Designing an antibody against the SMC4 hinge domain

An arginine sits on a helix of the hinge domain of Dictyostelium discoideum structural maintenance of chromosomes protein 4 (SMC4), next to a lysine and a turn away from a glutamate. Its long side chain offers a partner positive charge, hydrogen-bond donors and a flat face to lie against. This domain is our target, and the binder is an antibody Fv.

Target sequence: SGIHGRLGDLGAIDQKYDVAISTAAFSQMDNIIVETTAAAEACVELLRKENLGRATFMILENLEYQRQNLGPVQTPNNTPRLFDLIKMKDEKKYATAFFTAVGHTLVADTLDEATKIA

Starting binder: VH: EVQLVQSGAEVKKPGASVKVSCKASGYTLSRYNSHWVRQAPGQGLEWIGGIFRALGETKYRQKFQGRVTMTADTSTSTVYMELSSLRSEDTAVYYCAREPSRLKNNVILYAIDVWGQGTLVTVSS VL: DVQVTQSPSSLSASVGDRVTITCRSSQSLVLSNGFNDLSWYLHKPGKAPQLLIYEASNRASGVPDRFSGSGSGTDFTLTISSLQPEDFATYYCMQTMSLPYTFGQGTKVEIK

The predicted pose of the binder on its target:
Amino acid sequence: SGIHGRLGDLGAIDQKYDVAISTAAFSQMDNIIVETTAAAEACVELLRKENLGRATFMILENLEYQRQNLGPVQTPNNTPRLFDLIKMKDEKKYATAFFTAVGHTLVADTLDEATKIA
Amino acid sequence: EVQLVQSGAEVKKPGASVKVSCKASGYTLSRYNSHWVRQAPGQGLEWIGGIFRALGETKYRQKFQGRVTMTADTSTSTVYMELSSLRSEDTAVYYCAREPSRLKNNVILYAIDVWGQGTLVTVSS
Amino acid sequence: DVQVTQSPSSLSASVGDRVTITCRSSQSLVLSNGFNDLSWYLHKPGKAPQLLIYEASNRASGVPDRFSGSGSGTDFTLTISSLQPEDFATYYCMQTMSLPYTFGQGTKVEIK
């Protein structure tokens, strides 16, 4: 049906980074990943019809422009991007969605933020 | 040019059925939701139901459930509403309407934007 | 069902007057992105209803600048800044947040 699931369910990261990823991508992890706008519309129709709440979406067909940005980059002190540490269920399919969520987030930045929270 | 052109006025007796047609032009019918709304004399607008394109399902306001059927024929770009077991309170002008959906900031939004000219259905003995 | 209620039910006004119509919803119509599933329509007898405002505040194509919509959540306003002869009509708000879609009862704007 072109509905893949919650962003947070489509990838995994080493558990030492769990707090960092949650801190960096808090609002993004609940987005429903869909292939097309039509699939998002079908989700909305079902939810609205059944009064099951509201959803937000990442639509893969609209994110292909991000593919040019996925490549490696130089970072301060060779600090990894959080994006580079995610093990995706299907990297080819979901890389653009994860990049939209955390593509510009460095691990050192997220660990500092997570330390403040913890 | 986007247009919805409805069939002509109907006079019916109580207990009969009426089928109103709505011919769409200027757009692809299957890419939009379609709705029917009526206005009884001296009354406001009342949504009757609609055909929702994404799942291909119909939904009707509860008071019409069991008496109304809405269908679409994509080969003729025509939407139909059939209302059965007519009563005098069903006398009204019936409008078809189209509804685009819009994706904006990760949310889908809806608004009915184009309406047909209306079809008067009179139910009298 | 979501109920929407308009005020006033009717009003008398002269050409050039500023007219304000309110619409109140029994449930919030604001979405997570800040947009609202509320539309305003103009309706004259014998004519098709005409979309004026969608998403609470956006003018539809071809609608004059004198029409504006505002509000969020449960309280919404349609304003006509300088009433014109063609604006004497009945105005409706409609919510599209949930099914069934529901209209306000209408506001008839008449010549004074």

All structures and binding effects here are computed rather than measured, and they could be mistaken. Binder residues carry HC or LC for the heavy or light chain, and unprefixed residues belong to the target. Numbering runs sequentially along each chain, without an antibody scheme. Each variant is built on and compared with the reference, the best design so far.

Variant HC E57K with LC L31G/G34K is predicted to lower affinity. The swaps reverse a charge in CDR-H2, and remove a leucine side chain and add a lysine in CDR-L1. Neither this variant nor the starting binder can be placed reliably on the target, so contacts cannot explain the result. The start remains the reference.

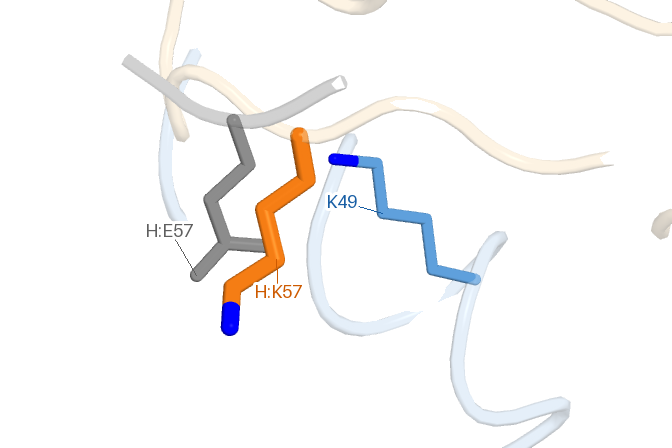
HC E57K is shown with target K49, with the old side chain gray, the new one orange and the target residue blue. In every panel, a dashed line is a polar contact in that particular model; some don't hold up in repeat predictions, and the text doesn't count them.

For HC N106G with LC M97Y/S98A, the computed call is improved binding relative to the reference. A defined complex now appears. In CDR-H3, HC G106 forms a backbone-to-backbone hydrogen bond with F57 on a target strand, plausibly because glycine lets the loop approach closely. In CDR-L3, LC Y97 lies against the target's loop residue R54 and shares a backbone hydrogen bond with it, while LC A98 makes no consistent contact. The swaps share the credit, and all enter the reference.

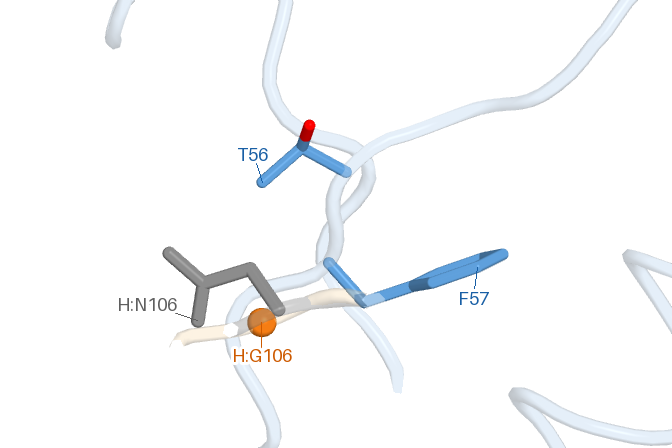
HC N106G is shown with target T56 and F57.

For HC F52K/V107P/Y110N, predicted binding to the target is far lower. In the reference, HC F52 in CDR-H2 rests against E45, while in CDR-H3, HC V107 meets T56 and HC Y110 covers V44 and R48. The variant has no reliable placement. Losing the aromatic rings may leave the helix uncovered, and proline may distort the loop beside the strand, but these effects cannot be separated. The reference stands.

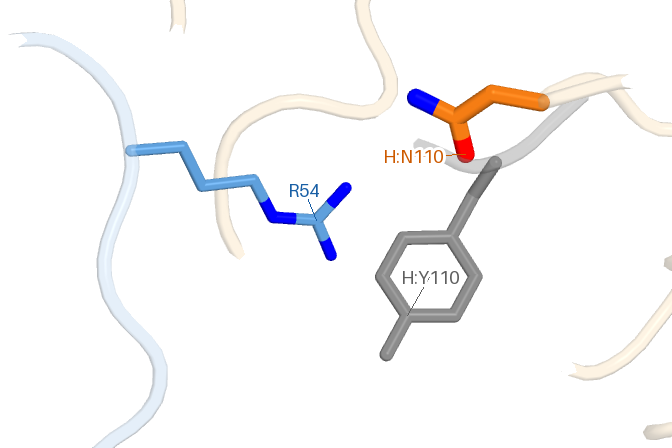
HC Y110N is shown with target R54, with the old binder laid onto the new pose.

Once LC N33G/D37Y/L99S is introduced, the binder is expected to hold the target far more loosely. In CDR-L1, LC N33 has no lasting contact to lose, but LC D37 forms a salt bridge with R54 that neutral tyrosine cannot replace. In CDR-L3, LC L99 leans on R48, and serine offers much less surface. Either loss could be why the modelled complex becomes uncertain. None of these swaps is kept.

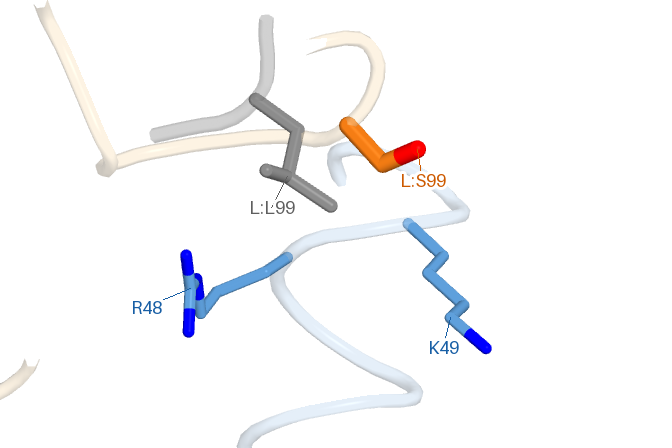
LC L99S is shown with target R48 and K49.

The variant HC V107W with LC N33T/Y97Q is one to drop, with far worse predicted binding. It puts a bulky tryptophan where a compact valine meets T56, removes the ring lying against R54, and alters a CDR-L1 position with no regular partner. Crowding at the strand and lost cover for R54 are reasonable guesses, although no trustworthy arrangement emerges to check them against.

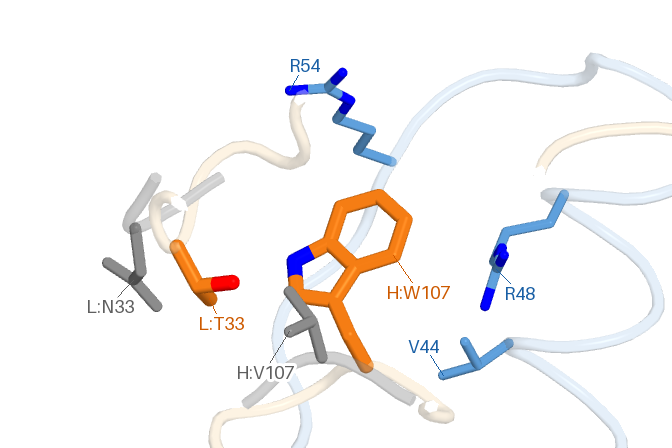
HC V107W and LC N33T are shown with target V44, R48 and R54, with the old binder laid onto the new pose.

Swap in HC R53H/G106N with LC Y97M and the design ends up a far weaker binder in the prediction. HC R53 in CDR-H2 forms a salt bridge with E41, which a shorter, mostly neutral histidine is unlikely to maintain. The other swaps restore the starting residues at the positions facing F57 and R54. As at the start, the binder finds no dependable placement, and the reference is retained.

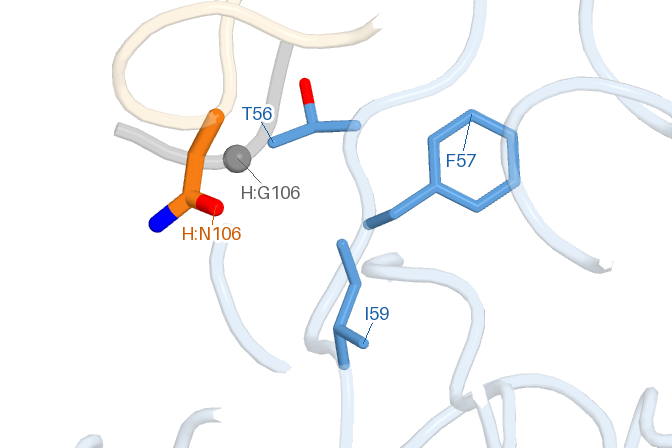
HC G106N is shown with target T56, F57 and I59.

Variant HC T58P/N105L with LC L99Y is predicted to enhance affinity. Where leucine only rests against R48, LC Y99 keeps that contact and adds hydrogen bonds to E45 and R48. A ring tipped with a hydroxyl suits this charged helix. HC 58 in CDR-H2 has no stable contact before or after, and HC 105 in CDR-H3 only grazes T56 either way, so the tyrosine is the likeliest contributor, though it is not tested alone. Elsewhere, HC Y110 gains a hydrogen bond to E45, while HC A54 and HC L55 lose their backbone bonds to it. This variant becomes the reference.

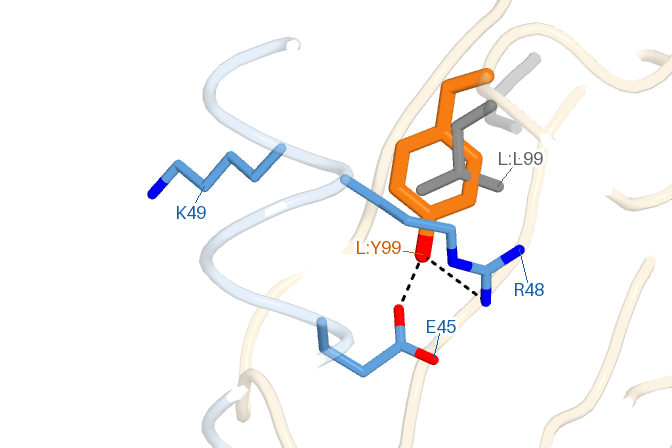
LC L99Y is shown with target E45, R48 and K49.

For LC V30L/T96D/Y101L, the computed call is an improvement over the reference. In CDR-L3, LC D96 retains threonine's backbone hydrogen bond to R48 and adds a salt bridge. LC L101 only brushes R48, giving up tyrosine's hydrogen bond and close contact, and LC 30 in CDR-L1 still has no steady partner. The heavy chain also adjusts: HC N33 gains a hydrogen bond to E45, and HC F52 replaces HC A54 against E41 and A42. The gain could come from the charge pairing, the adjustment or both. All three swaps are carried forward.

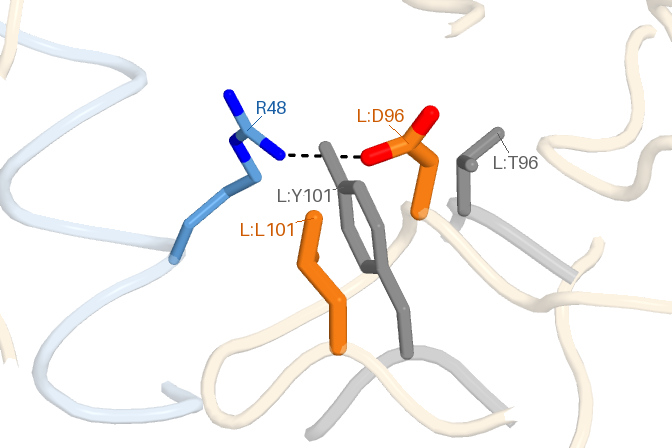
LC T96D/Y101L is shown with target R48.

For LC L31Y/D96L/Y99L, modelled binding is lower. LC Y31 stays against R54, like the leucine it replaces, and adds a hydrogen bond. However, LC L96 loses the salt bridge to R48, and LC L99 loses tyrosine's side-chain hydrogen bonds to E45 and R48. Both keep their backbone bonds to R48, which suggests that the polar side chains supply something leucine cannot. The reference is unchanged.

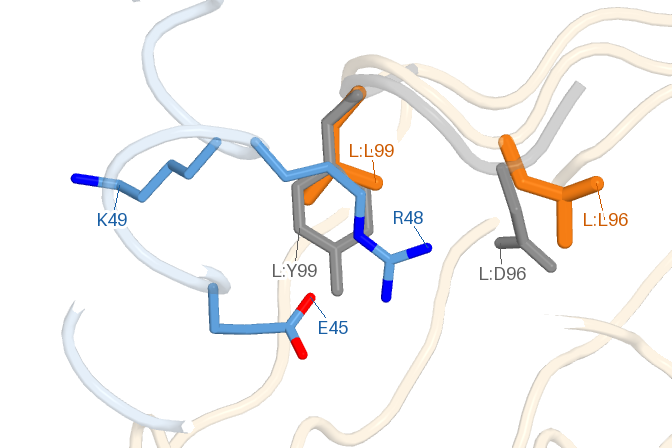
LC D96L/Y99L is shown with target E45, R48 and K49.

Once HC I108N and LC D96S/Y99H are in place, the binder is predicted to grip the target far more loosely. In the reference, HC I108 in CDR-H3 nestles against A40, E41 and V44, a partly nonpolar patch that asparagine probably suits poorly. The light-chain swaps also remove a negative charge beside R48 and shorten the ring spanning E45, R48 and K49. The new complex is too uncertain to show which loss matters most, and the swaps are discarded.

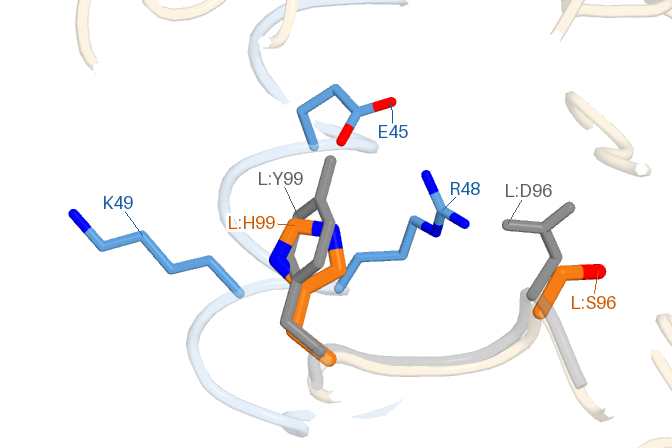
LC D96S/Y99H is shown with target E45, R48 and K49.

The variant HC K59E/Y110N with LC Y99N is a drop, as it is computed to bind worse. HC E59 in CDR-H2 touches K49 just as the lysine does, with no salt bridge despite the opposite charges. HC N110 still reaches R48 but loses V44 and R54. LC N99 keeps the backbone bond to R48 but loses tyrosine's other hydrogen bonds, and the bridge from HC R53 to E41 also disappears. Asparagine seems too short to stand in for these tyrosines.

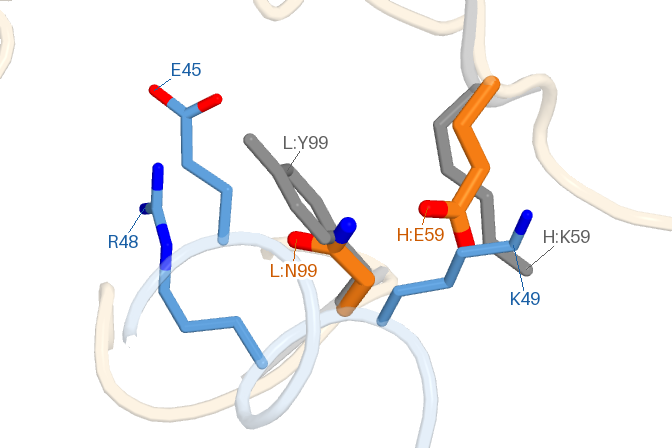
LC Y99N and HC K59E are shown with target E45, R48 and K49.

Swap in LC L31F/D96T/Y97M and the design is expected to bind about as well as the reference. LC F31 preserves the contact with R54, LC T96 gives up the salt bridge to R48, and LC M97 only skims R48 and R54 where tyrosine covers G53 and R54. New backbone hydrogen bonds, from LC S28 and LC L30 to R54 and from HC E57 to K49, may compensate. In this combination, neither LC D96 nor LC Y97 appears indispensable. With no gain, the reference stays.

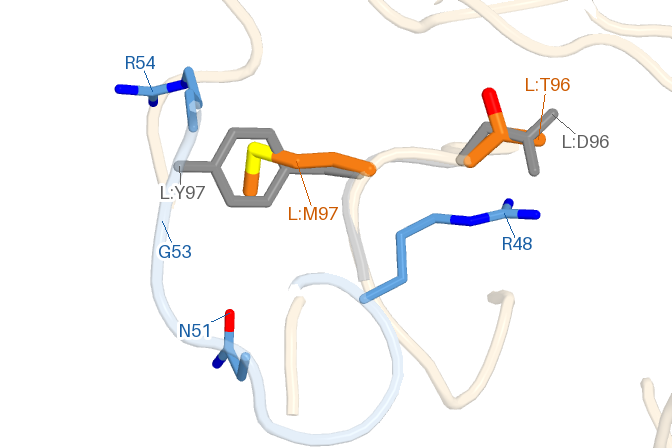
LC D96T/Y97M is shown with target R48, N51, G53 and R54.

For HC G106N with LC Y97M/Y99L, the computed call is greatly weakened binding. HC N106 loses glycine's backbone bond to F57 and makes only glancing contact along the strand. LC M97 keeps a backbone bond to R54 but no longer lies against it, and LC L99 loses the hydrogen bonds to E45 and R48. Since LC Y97M is tolerated in the previous variant, the other swaps are the likelier causes, although the surroundings differ. None is carried forward.

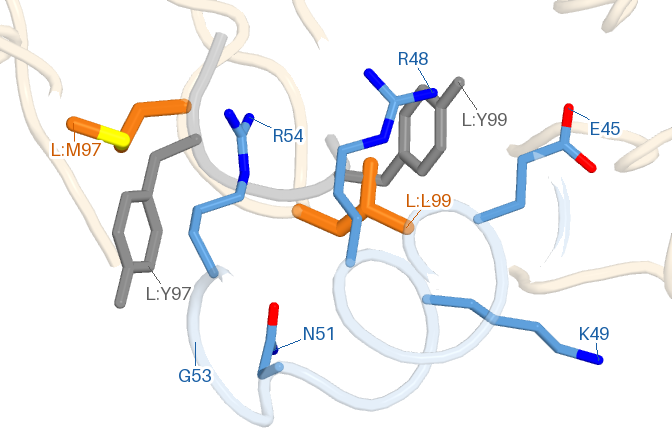
LC Y97M/Y99L is shown with target E45, R48, K49, N51, G53 and R54.

Variant HC P58I with LC A98G/P100I is predicted to lower affinity sharply. Of the residues replaced, only LC A98 has a steady target contact, against N51, so direct contacts explain little of why the complex becomes ill defined. Proline restricts a backbone and glycine frees it, so the swaps may loosen CDR-H2 and CDR-L3. The reference holds.

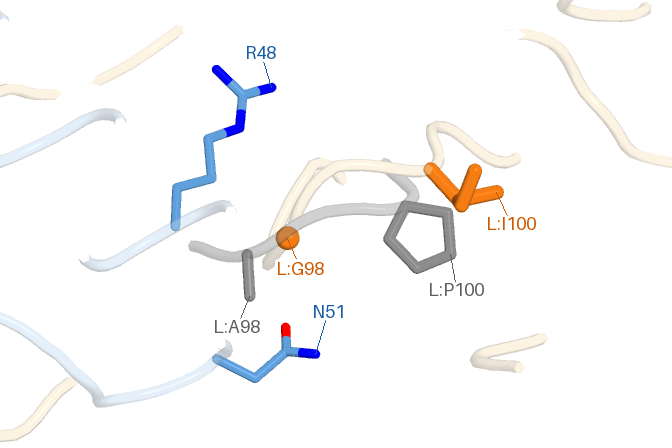
LC A98G/P100I is shown with target R48 and N51.

The best design overall is therefore the reference carrying HC T58P/N105L/N106G and LC V30L/T96D/M97Y/S98A/L99Y/Y101L. It is predicted to bind far better than the start, with moderate confidence in its modelled interface.

Final binder: VH: EVQLVQSGAEVKKPGASVKVSCKASGYTLSRYNSHWVRQAPGQGLEWIGGIFRALGEPKYRQKFQGRVTMTADTSTSTVYMELSSLRSEDTAVYYCAREPSRLKLGVILYAIDVWGQGTLVTVSS VL: DVQVTQSPSSLSASVGDRVTITCRSSQSLLLSNGFNDLSWYLHKPGKAPQLLIYEASNRASGVPDRFSGSGSGTDFTLTISSLQPEDFATYYCMQDYAYPLTFGQGTKVEIK

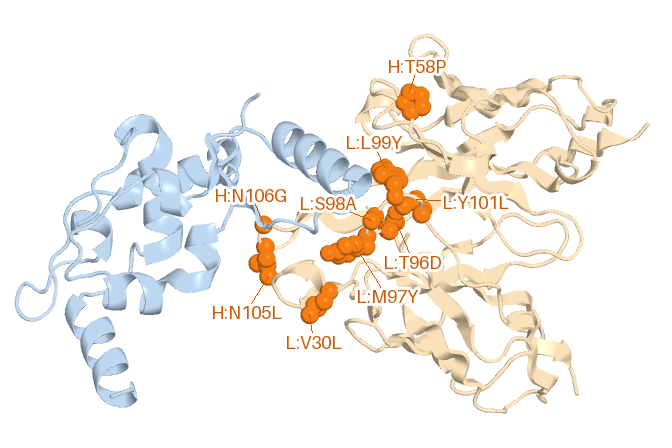
The whole final complex is shown with the target pale blue, the binder pale orange and the side chains that differ from the start as orange spheres.

The predictions favor a binder that surrounds the helical arginine, R48, with tyrosines and acidic side chains, although every swap is tested in company and single positions are read by inference. LC Y99 spans E45, R48 and K49, HC Y110 covers V44, R48 and R54, and HC E99 and LC D96 pair with the charge of R48. Further along the helix, the favored design places nonpolar HC I108 and HC F52 against the surface and positive HC R53 beside E41. At the strand, the predictions favor glycine at HC 106 for backbone pairing with F57, next to a compact HC V107. At R54, they favor acidic LC D37, with nonpolar or aromatic cover from LC 31 and LC 97. There is some latitude, since LC L31F/D96T/Y97M is tolerated as a set.

The changes to avoid are those found in variants with weaker predicted binding: shrinking the tyrosines at LC 99 and HC 110, making the nonpolar helix contacts polar, removing the charges at HC 53 and LC 37, adding bulk or proline beside the strand, and replacing prolines that may hold the loops in shape.